# Nanobody variants against a DUF4440 domain-containing protein

The starting design was a nanobody that sat with all three CDR loops against a DUF4440 domain-containing protein from Actinomycetes. All structures and binding outcomes here are computed predictions, not assay results.

Target sequence: MVNPTGEQIALPTDPAELPAAFEQAFNSGSIEGIRQLFDPQAVRVLSPGHAQSGEQMWKAAAETLPERLPVKLSVRHIYTAGDTALMICDYVHEGTGPDGKHLRLEGTAADILRRGSDGVWRCLISNPPGTSRA

Starting nanobody: ELQLVESGGGLVQAGGSLTVSCAASGRLSSYGLTAWSRQAPGKERELVAGITRGGSTDYADTVKGRFTISRDNAKNTLYLQMNSLKPEDTAMYYCAAFPSEFSFRDDNLGYWGQGTQVTVSG

Computed backbone of the complex, before any changes:
Amino acid sequence: MVNPTGEQIALPTDPAELPAAFEQAFNSGSIEGIRQLFDPQAVRVLSPGHAQSGEQMWKAAAETLPERLPVKLSVRHIYTAGDTALMICDYVHEGTGPDGKHLRLEGTAADILRRGSDGVWRCLISNPPGTSRA
Amino acid sequence: ELQLVESGGGLVQAGGSLTVSCAASGRLSSYGLTAWSRQAPGKERELVAGITRGGSTDYADTVKGRFTISRDNAKNTLYLQMNSLKPEDTAMYYCAAFPSEFSFRDDNLGYWGQGTQVTVSG
């Protein structure tokens, strides 16, 4: 299946493939590609104790994506139980900011993934803060 | 280097309203996220409201419905209108500008003001 932009998007049937797919879509600036990797009911944690969902989440994501710092993801662990998985994933965002300053942000996400009825694994809860306190 | 100066803090009675302002020395619209954080004595700093370059806003659950963030790009000024204030809102309020939405996770990647004190009595 080819999306409306003509881009071929490989949708993961193994939860371990999701980080590479996200990395590719995010780094290319494809909001449509990113969105296909998220469960329709997905929630994104912005900071400890605070999350977004729904079209408000996607509108905000689309507005900030052109300003992205390229990301590299390294899976630490994936724990799968049926159609649900917990992924512990190290991330590094790195690039040049608006003032020309080099920026590097790293952390460890604790994400919940879910296999849909189509057999595709998508992110259900994106939690980049991981275990950080408020 | 971006300079941020907060003003408008003060003493207000519970249930009252107050607007704090943040004047910037440069273009706030060049930053992916501009925000207000607060720190009460003995507590960790918390992000209370943010506004993206594109104008999308988000709020901590503890202030949602009571606080409104806005940005005037022509004046390079960020505002926080605080209504229905509670004693729990007592804190030093800081203005911040982050190069991208993700950089707010590391305070060192942002530019910060010196803060303005808001004290809510009663």
């Amino acid at each position: 299946m080819v999306n409306p932009t003509g881009e071929q998007i490989a949708l993961p049937t193994d939860p371990a493939e999701l980080p590479a797919a996200f990395e590719q879509a995010f780094n290319s600036g494809s909001i449509e590609g990113i969105r296909q990797l998220f469960d329709p009911q997905a929630v994104r944690v912005l900071s400890p104790g605070h999350a977004q969902s729904g079209e408000q989440m996607w509108k905000a994501a689309a507005e900030t994506l052109p300003e992205r710092l390229p990301v590299k993801l390294s899976v630490r662990h994936i724990y799968t139980a049926g159609d649900t998985a917990l992924m512990i994933c190290d991330y590094v965002h790195e690039g040049t900011g608006p003032d020309g300053k080099h920026l590097r942000l790293e952390g460890t996400a604790a994400d919940i993934l879910r296999r849909g009825s189509d057999g595709v694994w998508r992110c259900l809860i994106s939690n980049p803060p991981g275990t950080s306190r408020a | 280097e971006l300079q941020l100066v907060e003003s408008g803090g003060g003493l207000v009675q519970a249930g009252g309203s107050l607007t704090v302002s943040c004047a910037a020395s440069g273009r706030l619209s060049s930053y992916g996220l501009t925000a207000w954080s607060r720190q009460a004595p003995g507590k960790e700093r918390e992000l209370v409201a943010g506004i993206t370059r594109g104008g999308s806003t988000d709020y901590a659950d503890t202030v949602k419905g009571r606080f409104t963030i806005s940005r005037d790009n022509a004046k390079n000024t960020l505002y926080l209108q605080m209504n229905s204030l509670k004693p729990e809102d007592t804190a030093m309020y800081y203005c911040a500008a982050f190069p991208s939405e993700f950089s707010f996770r590391d305070d060192n990647l942002g530019y910060w003001g010196q803060g303005t004190q808001v004290t809510v009595s009663g």

Residues are numbered sequentially along each chain, not by an antibody scheme. In CDR1, Tyr31 rested on target Pro98. In CDR2, Thr52 and Ser56 hydrogen-bonded to target Glu63, and Arg53 paired with target Glu67. In CDR3, Glu101 formed a salt bridge with target Arg44, while Phe102 lay against target Phe26 and His93.

## Round 1: Y31M and R53V

With Y31M and R53V, computed binding went down sharply. Binder Tyr31 had rested on target Pro98, and binder Arg53 had formed a salt bridge with target Glu67. Valine cannot supply that charge, a possible cost, but the variant had no reliable pose and neither mutation was tested alone.

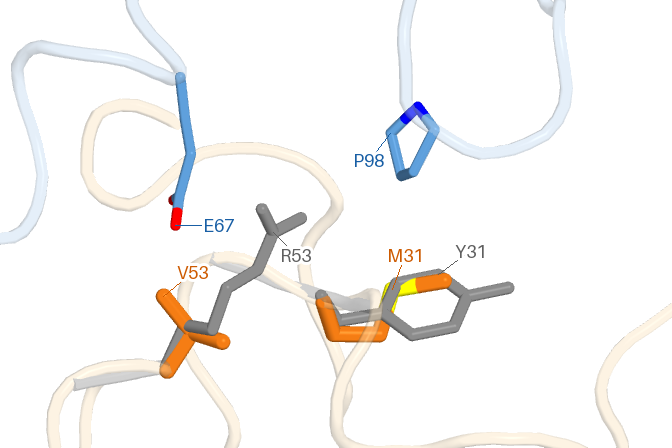
Y31M and R53V are laid onto the earlier pose, with old side chains gray, new ones orange, and target Glu67 and Pro98 blue. Throughout, dashed lines are the polar contacts of just the one model drawn; the text follows the consensus of the predictions, so the two can differ.

## Round 2: G55F

The G55F variant was predicted to bind much more weakly than the start. Gly55 in CDR2 had only grazed target Glu63. No dependable pose emerged, but the loop may need glycine's backbone freedom or lack room for a large side chain.

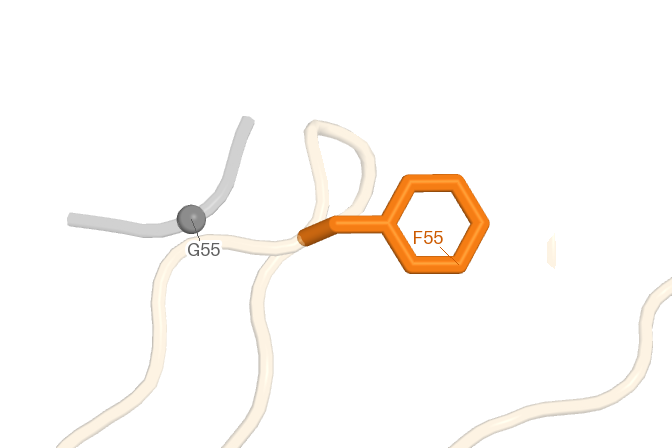
G55F is shown with no target residue close enough to draw.

## Round 3: S103K and F104Y

Together, S103K and F104Y lowered computed binding. In the binder, Ser103 had brushed target Leu105 and Phe104 had packed against target Leu46. A new charge or hydroxyl might suit those leucines poorly, although the variant's placement was too uncertain to tell.

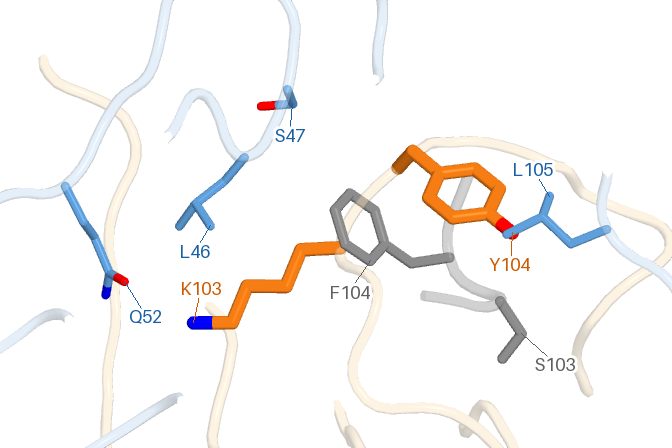
S103K and F104Y are overlaid on the earlier pose beside target Leu46, Ser47, Gln52 and Leu105.

## Round 4: G32K and L109W

Computed binding also went down with G32K and L109W. Binder Gly32 had scarcely reached target Glu67, while binder Leu109 had leaned on target Leu105. Both mutations added bulk, and without a trustworthy pose the loss could not be assigned to either.

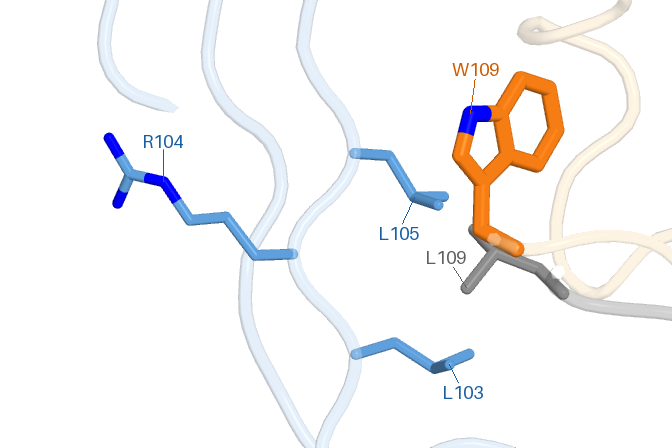
L109W is shown with target Leu103, Arg104 and Leu105.

## Round 5: G55R and S100D

G55R with S100D was predicted to bind far more weakly, and no pose was convincing. Binder Gly55 again gave way to a large residue, possibly disturbing CDR2. Binder Ser100 had lightly touched target Glu67 and Leu69, where an aspartate might meet both a like charge and a nonpolar surface.

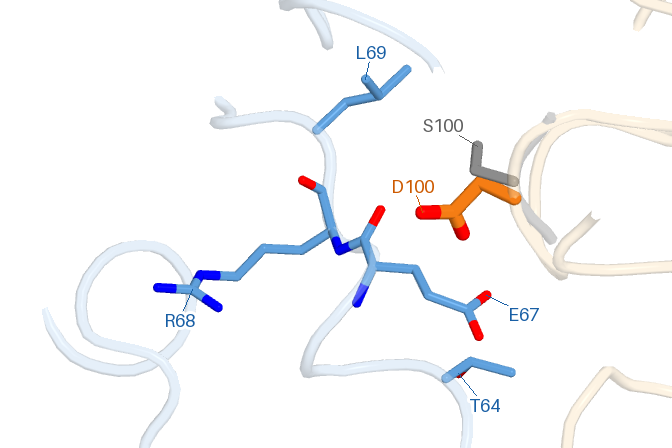
S100D is laid onto the earlier pose near target Thr64, Glu67, Arg68 and Leu69.

## Round 6: F102V and R105F

F102V and R105F left computed binding about the same, so the start remained the running best. Binder Val102 kept target His93 but exchanged target Phe26 for Leu105. Binder Phe105 retained target Pro128 and added Leu46 and Pro129. This broader nonpolar packing may have offset the loss of the ring at binder position 102.

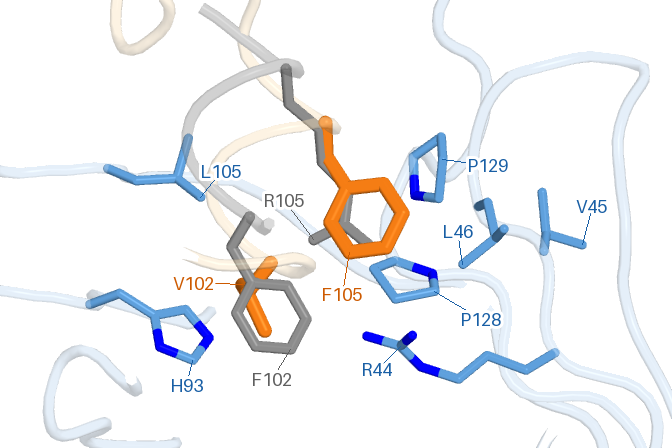
F102V and R105F appear with target Leu46, His93, Leu105, Pro128 and Pro129.

## Round 7: G54R and R105L

G54R and R105L sent computed binding steeply down. Binder Gly54 had skimmed target Glu63, and binder Arg105 had lain against target Pro128. The variant could not be placed reliably. Since round 6 had tolerated a nonpolar replacement for the arginine, the lost glycine was the likelier, though unproven, cause.

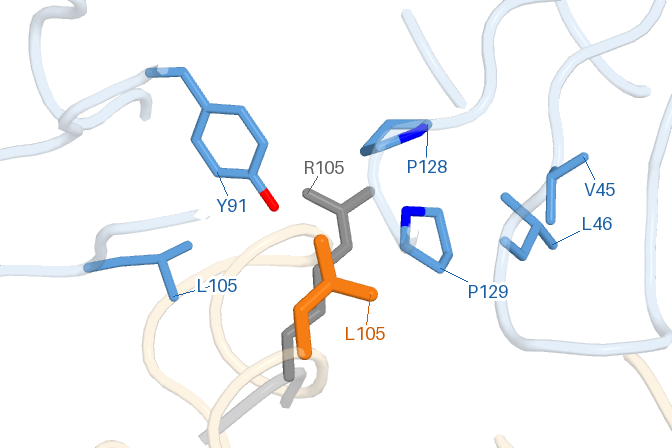
R105L is shown among target Leu46, Tyr91, Leu105, Pro128 and Pro129.

## Round 8: D58K and Y59L

The variant carrying D58K and Y59L was predicted to bind much more weakly. Binder Asp58 had hydrogen-bonded to target His50 and packed against it and Gln52, whereas binder Tyr59 had hardly met that histidine. Reversing the charge may have spoiled this polar contact, but there was no credible pose to check.

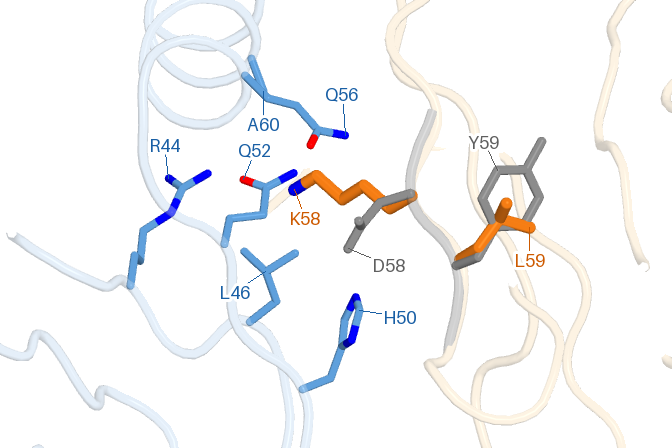
D58K and Y59L are overlaid on the earlier pose near target Arg44, His50 and Gln52.

## Round 9: Y31G and L109P

With Y31G and L109P, computed binding went up, and the variant became the running best. Local contacts did not explain this: binder Gly31 lost target Pro98, and binder Pro109 only grazed target Leu105.

The nanobody shifted, however. Its Leu2 reached target Asp99 and its Glu44 formed a salt bridge with target Arg133. These gains may have outweighed losses such as the packing of binder Arg53 against target Glu67.

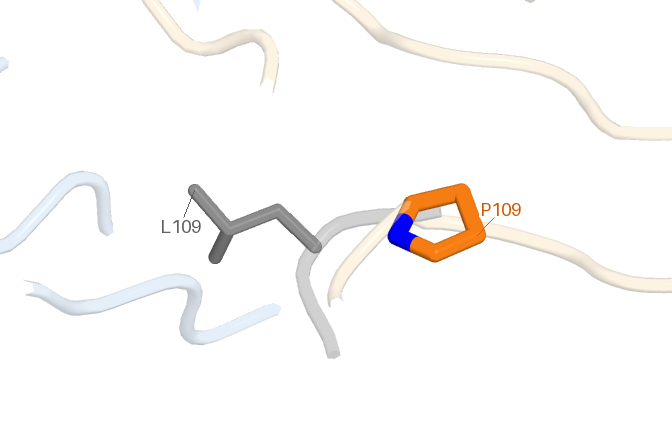
L109P is shown with the old binder laid onto the new pose and no target residue near enough to draw.

## Round 10: E101N and F102A

E101N and F102A drove computed binding far below the new running best, leaving no reliable pose. Binder Glu101 had made backbone hydrogen bonds with target Arg44 and Thr64. Binder Phe102 had nestled among target Phe22, Phe26, Ile34, Arg44 and Ala61. Alanine probably underfilled that largely nonpolar pocket, and removing the neighbouring charge may have added to the loss.

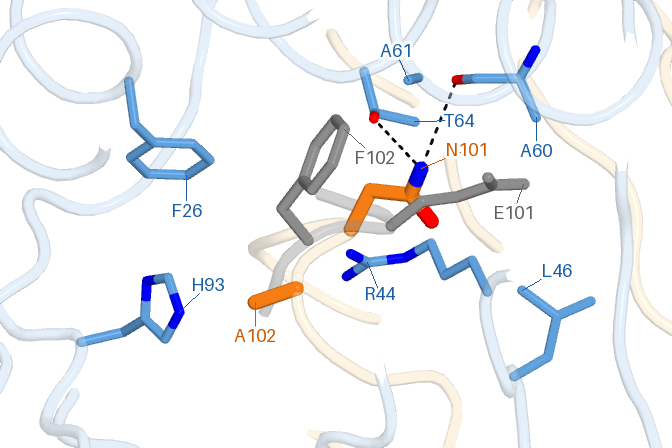
E101N and F102A appear with target Phe26, Arg44, Ala61, Thr64 and His93.

## Round 11: L33Y and P109W

The L33Y and P109W variant was predicted to bind far more tightly, and both mutations were carried forward. Binder Trp109 spread over target Leu69, His93, Leu103, Arg104 and Leu105, a leucine-rich surface suited to a broad ring. Binder Tyr33 only brushed target Leu46 and Thr64.

The pose shifted again, gaining a salt bridge from binder Glu101 to target Arg44 and losing the one to target Arg133. The contacts suggested tryptophan as the main contributor, but it was not isolated, and it had accompanied a loss alongside G32K in round 4.

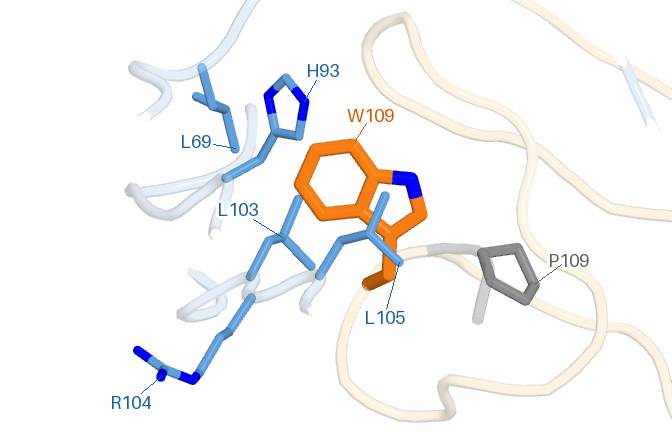
P109W is shown with the old binder laid onto the new pose, beside target Leu69, His93, Leu103, Arg104 and Leu105.

## Round 12: S56I

S56I lowered computed binding. Binder Ser56 had hydrogen-bonded to target Lys59 and Glu63. Isoleucine packed against target Gln56, Lys59 and Ala60 but made none of those bonds. Despite new backbone hydrogen bonds nearby, a small hydroxyl side chain apparently suited this charged helix face better.

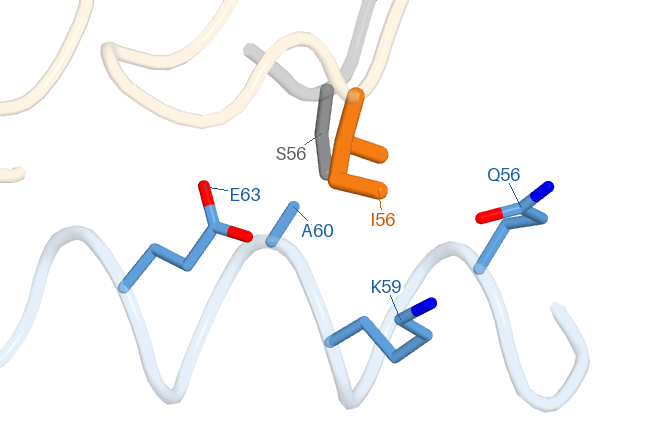
S56I is shown against target Gln56, Lys59, Ala60 and Glu63.

## Round 13: L28I and D58H

Computed binding fell a long way with L28I and D58H. Binder Ile28 lost the leucine's contact with target Pro98, while binder His58 lay on target Leu46 in place of the aspartate's hydrogen bond to target His50. The pose moved and shed other packing. Either mutation could have caused the disruption.

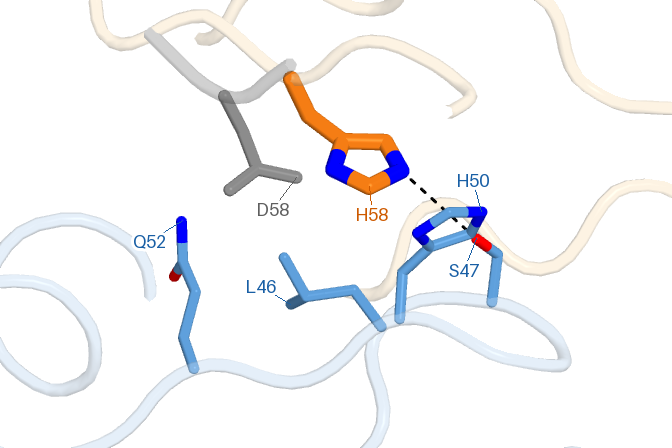
D58H appears with target Leu46, Ser47, His50 and Gln52.

## Round 14: G31F

The G31F variant was predicted to bind more tightly and became the running best. Binder Gly31 had made only glancing contact with target Glu67, whereas phenylalanine rested on target Pro98 and Asp99. Aromatic rings pack well against proline, which plausibly explained the gain. Binder Arg105 also picked up packing against target Leu105.

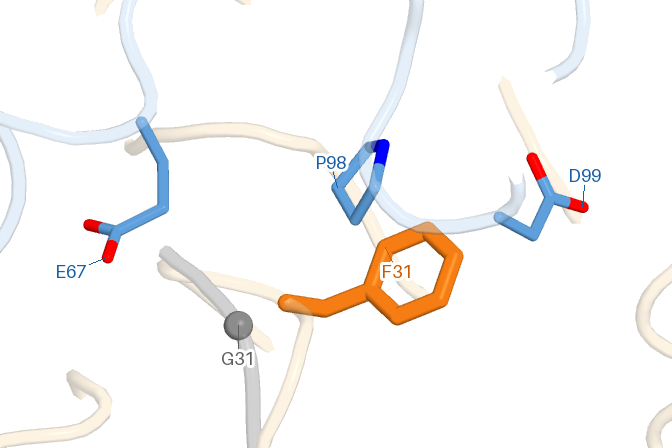
G31F is shown with target Glu67, Pro98 and Asp99.

## Round 15: R105V

R105V brought computed binding down sharply. Binder Arg105 had lain along target Leu105 and hydrogen-bonded to the backbone of target Glu106. Valine lost both contacts and met target Pro128 instead. Arginine's reach and hydrogen bond probably mattered in this pose, whereas it had lacked that bond when replaced in round 6.

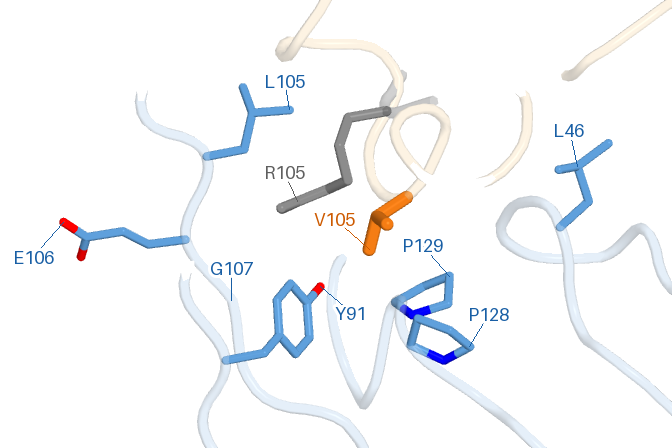
R105V appears near target Leu105, Glu106, Gly107 and Pro128.

## Round 16: Y33V and D106L

With Y33V and D106L, the nanobody was predicted to bind far more weakly. Binder position 33 remained marginal to the interface, and binder Leu106 packed against target Ser47, which aspartate had only grazed. These contacts did not explain the drop, although packing lost elsewhere, on target Ala60 and Arg104, suggested an indirect effect.

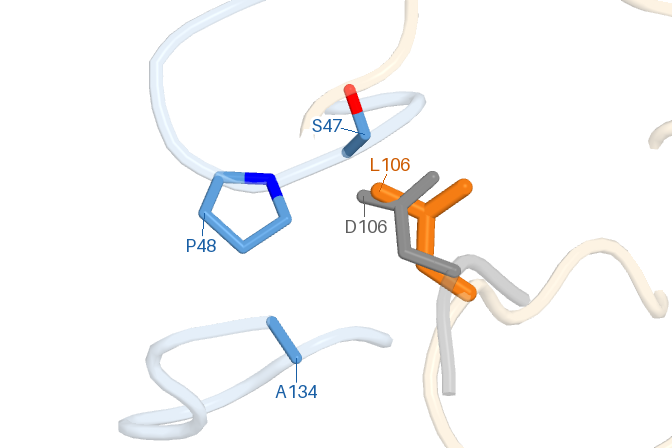
D106L is shown beside target Ser47, Pro48 and Ala134.

## Round 17: S100E and F102T

Computed binding went down steeply with S100E and F102T, and the pose was uncertain. Binder Ser100 had rested on target Thr64, and binder Phe102 on target Phe26, Ala61 and Leu65. Threonine may have been too small and polar for that pocket, and glutamate may have been repelled by target Glu67.

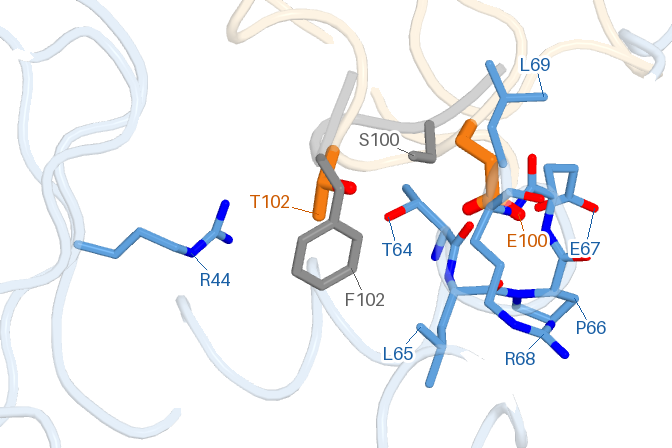
S100E and F102T are laid onto the earlier pose near target Arg44, Thr64, Leu65 and Glu67.

## The best design and what the target favors

The round 14 design ranked highest and was predicted to bind far more tightly than the start, from which it differed by Y31F, L33Y and L109W.

Final nanobody: ELQLVESGGGLVQAGGSLTVSCAASGRLSSFGYTAWSRQAPGKERELVAGITRGGSTDYADTVKGRFTISRDNAKNTLYLQMNSLKPEDTAMYYCAAFPSEFSFRDDNWGYWGQGTQVTVSG

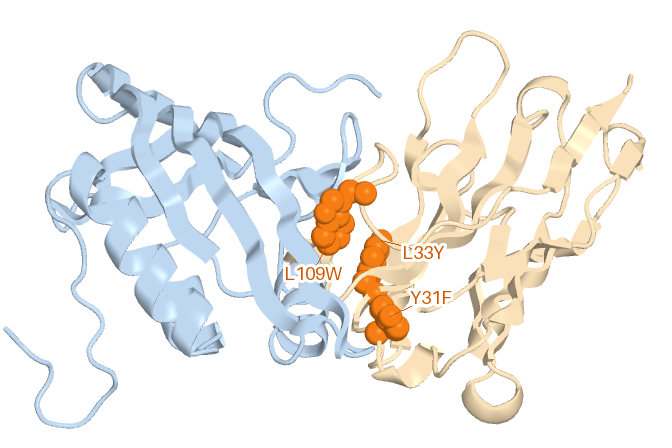
The final complex shows the target in pale blue and the binder in pale orange, with side chains that differ from the start as orange spheres.

The predictions favor aromatic binder residues on the target's nonpolar patches: Phe31 on Pro98, Phe102 among Phe26, Ala61 and Leu65, Phe104 on Leu46, and Trp109 across Leu69, Leu103 and Leu105. Of these, only Phe31 was supported by a single mutation, and that was against glycine.

They also favor polar partners around those patches. Single mutations supported binder Ser56, bonded to target Lys59 and Glu63, and binder Arg105, which reached the backbone of target Glu106. The best model also paired binder Arg53, Asp58 and Glu101 with target Glu67, His50 and Arg44, respectively.

In the binder, the predictions disfavor bulk at Gly55 and branched nonpolar replacements for Ser56 or Arg105. Paired mutations argue, less certainly, against replacing Gly54 or Asp58, placing an acid at position 100, or reducing Phe102 to alanine or threonine.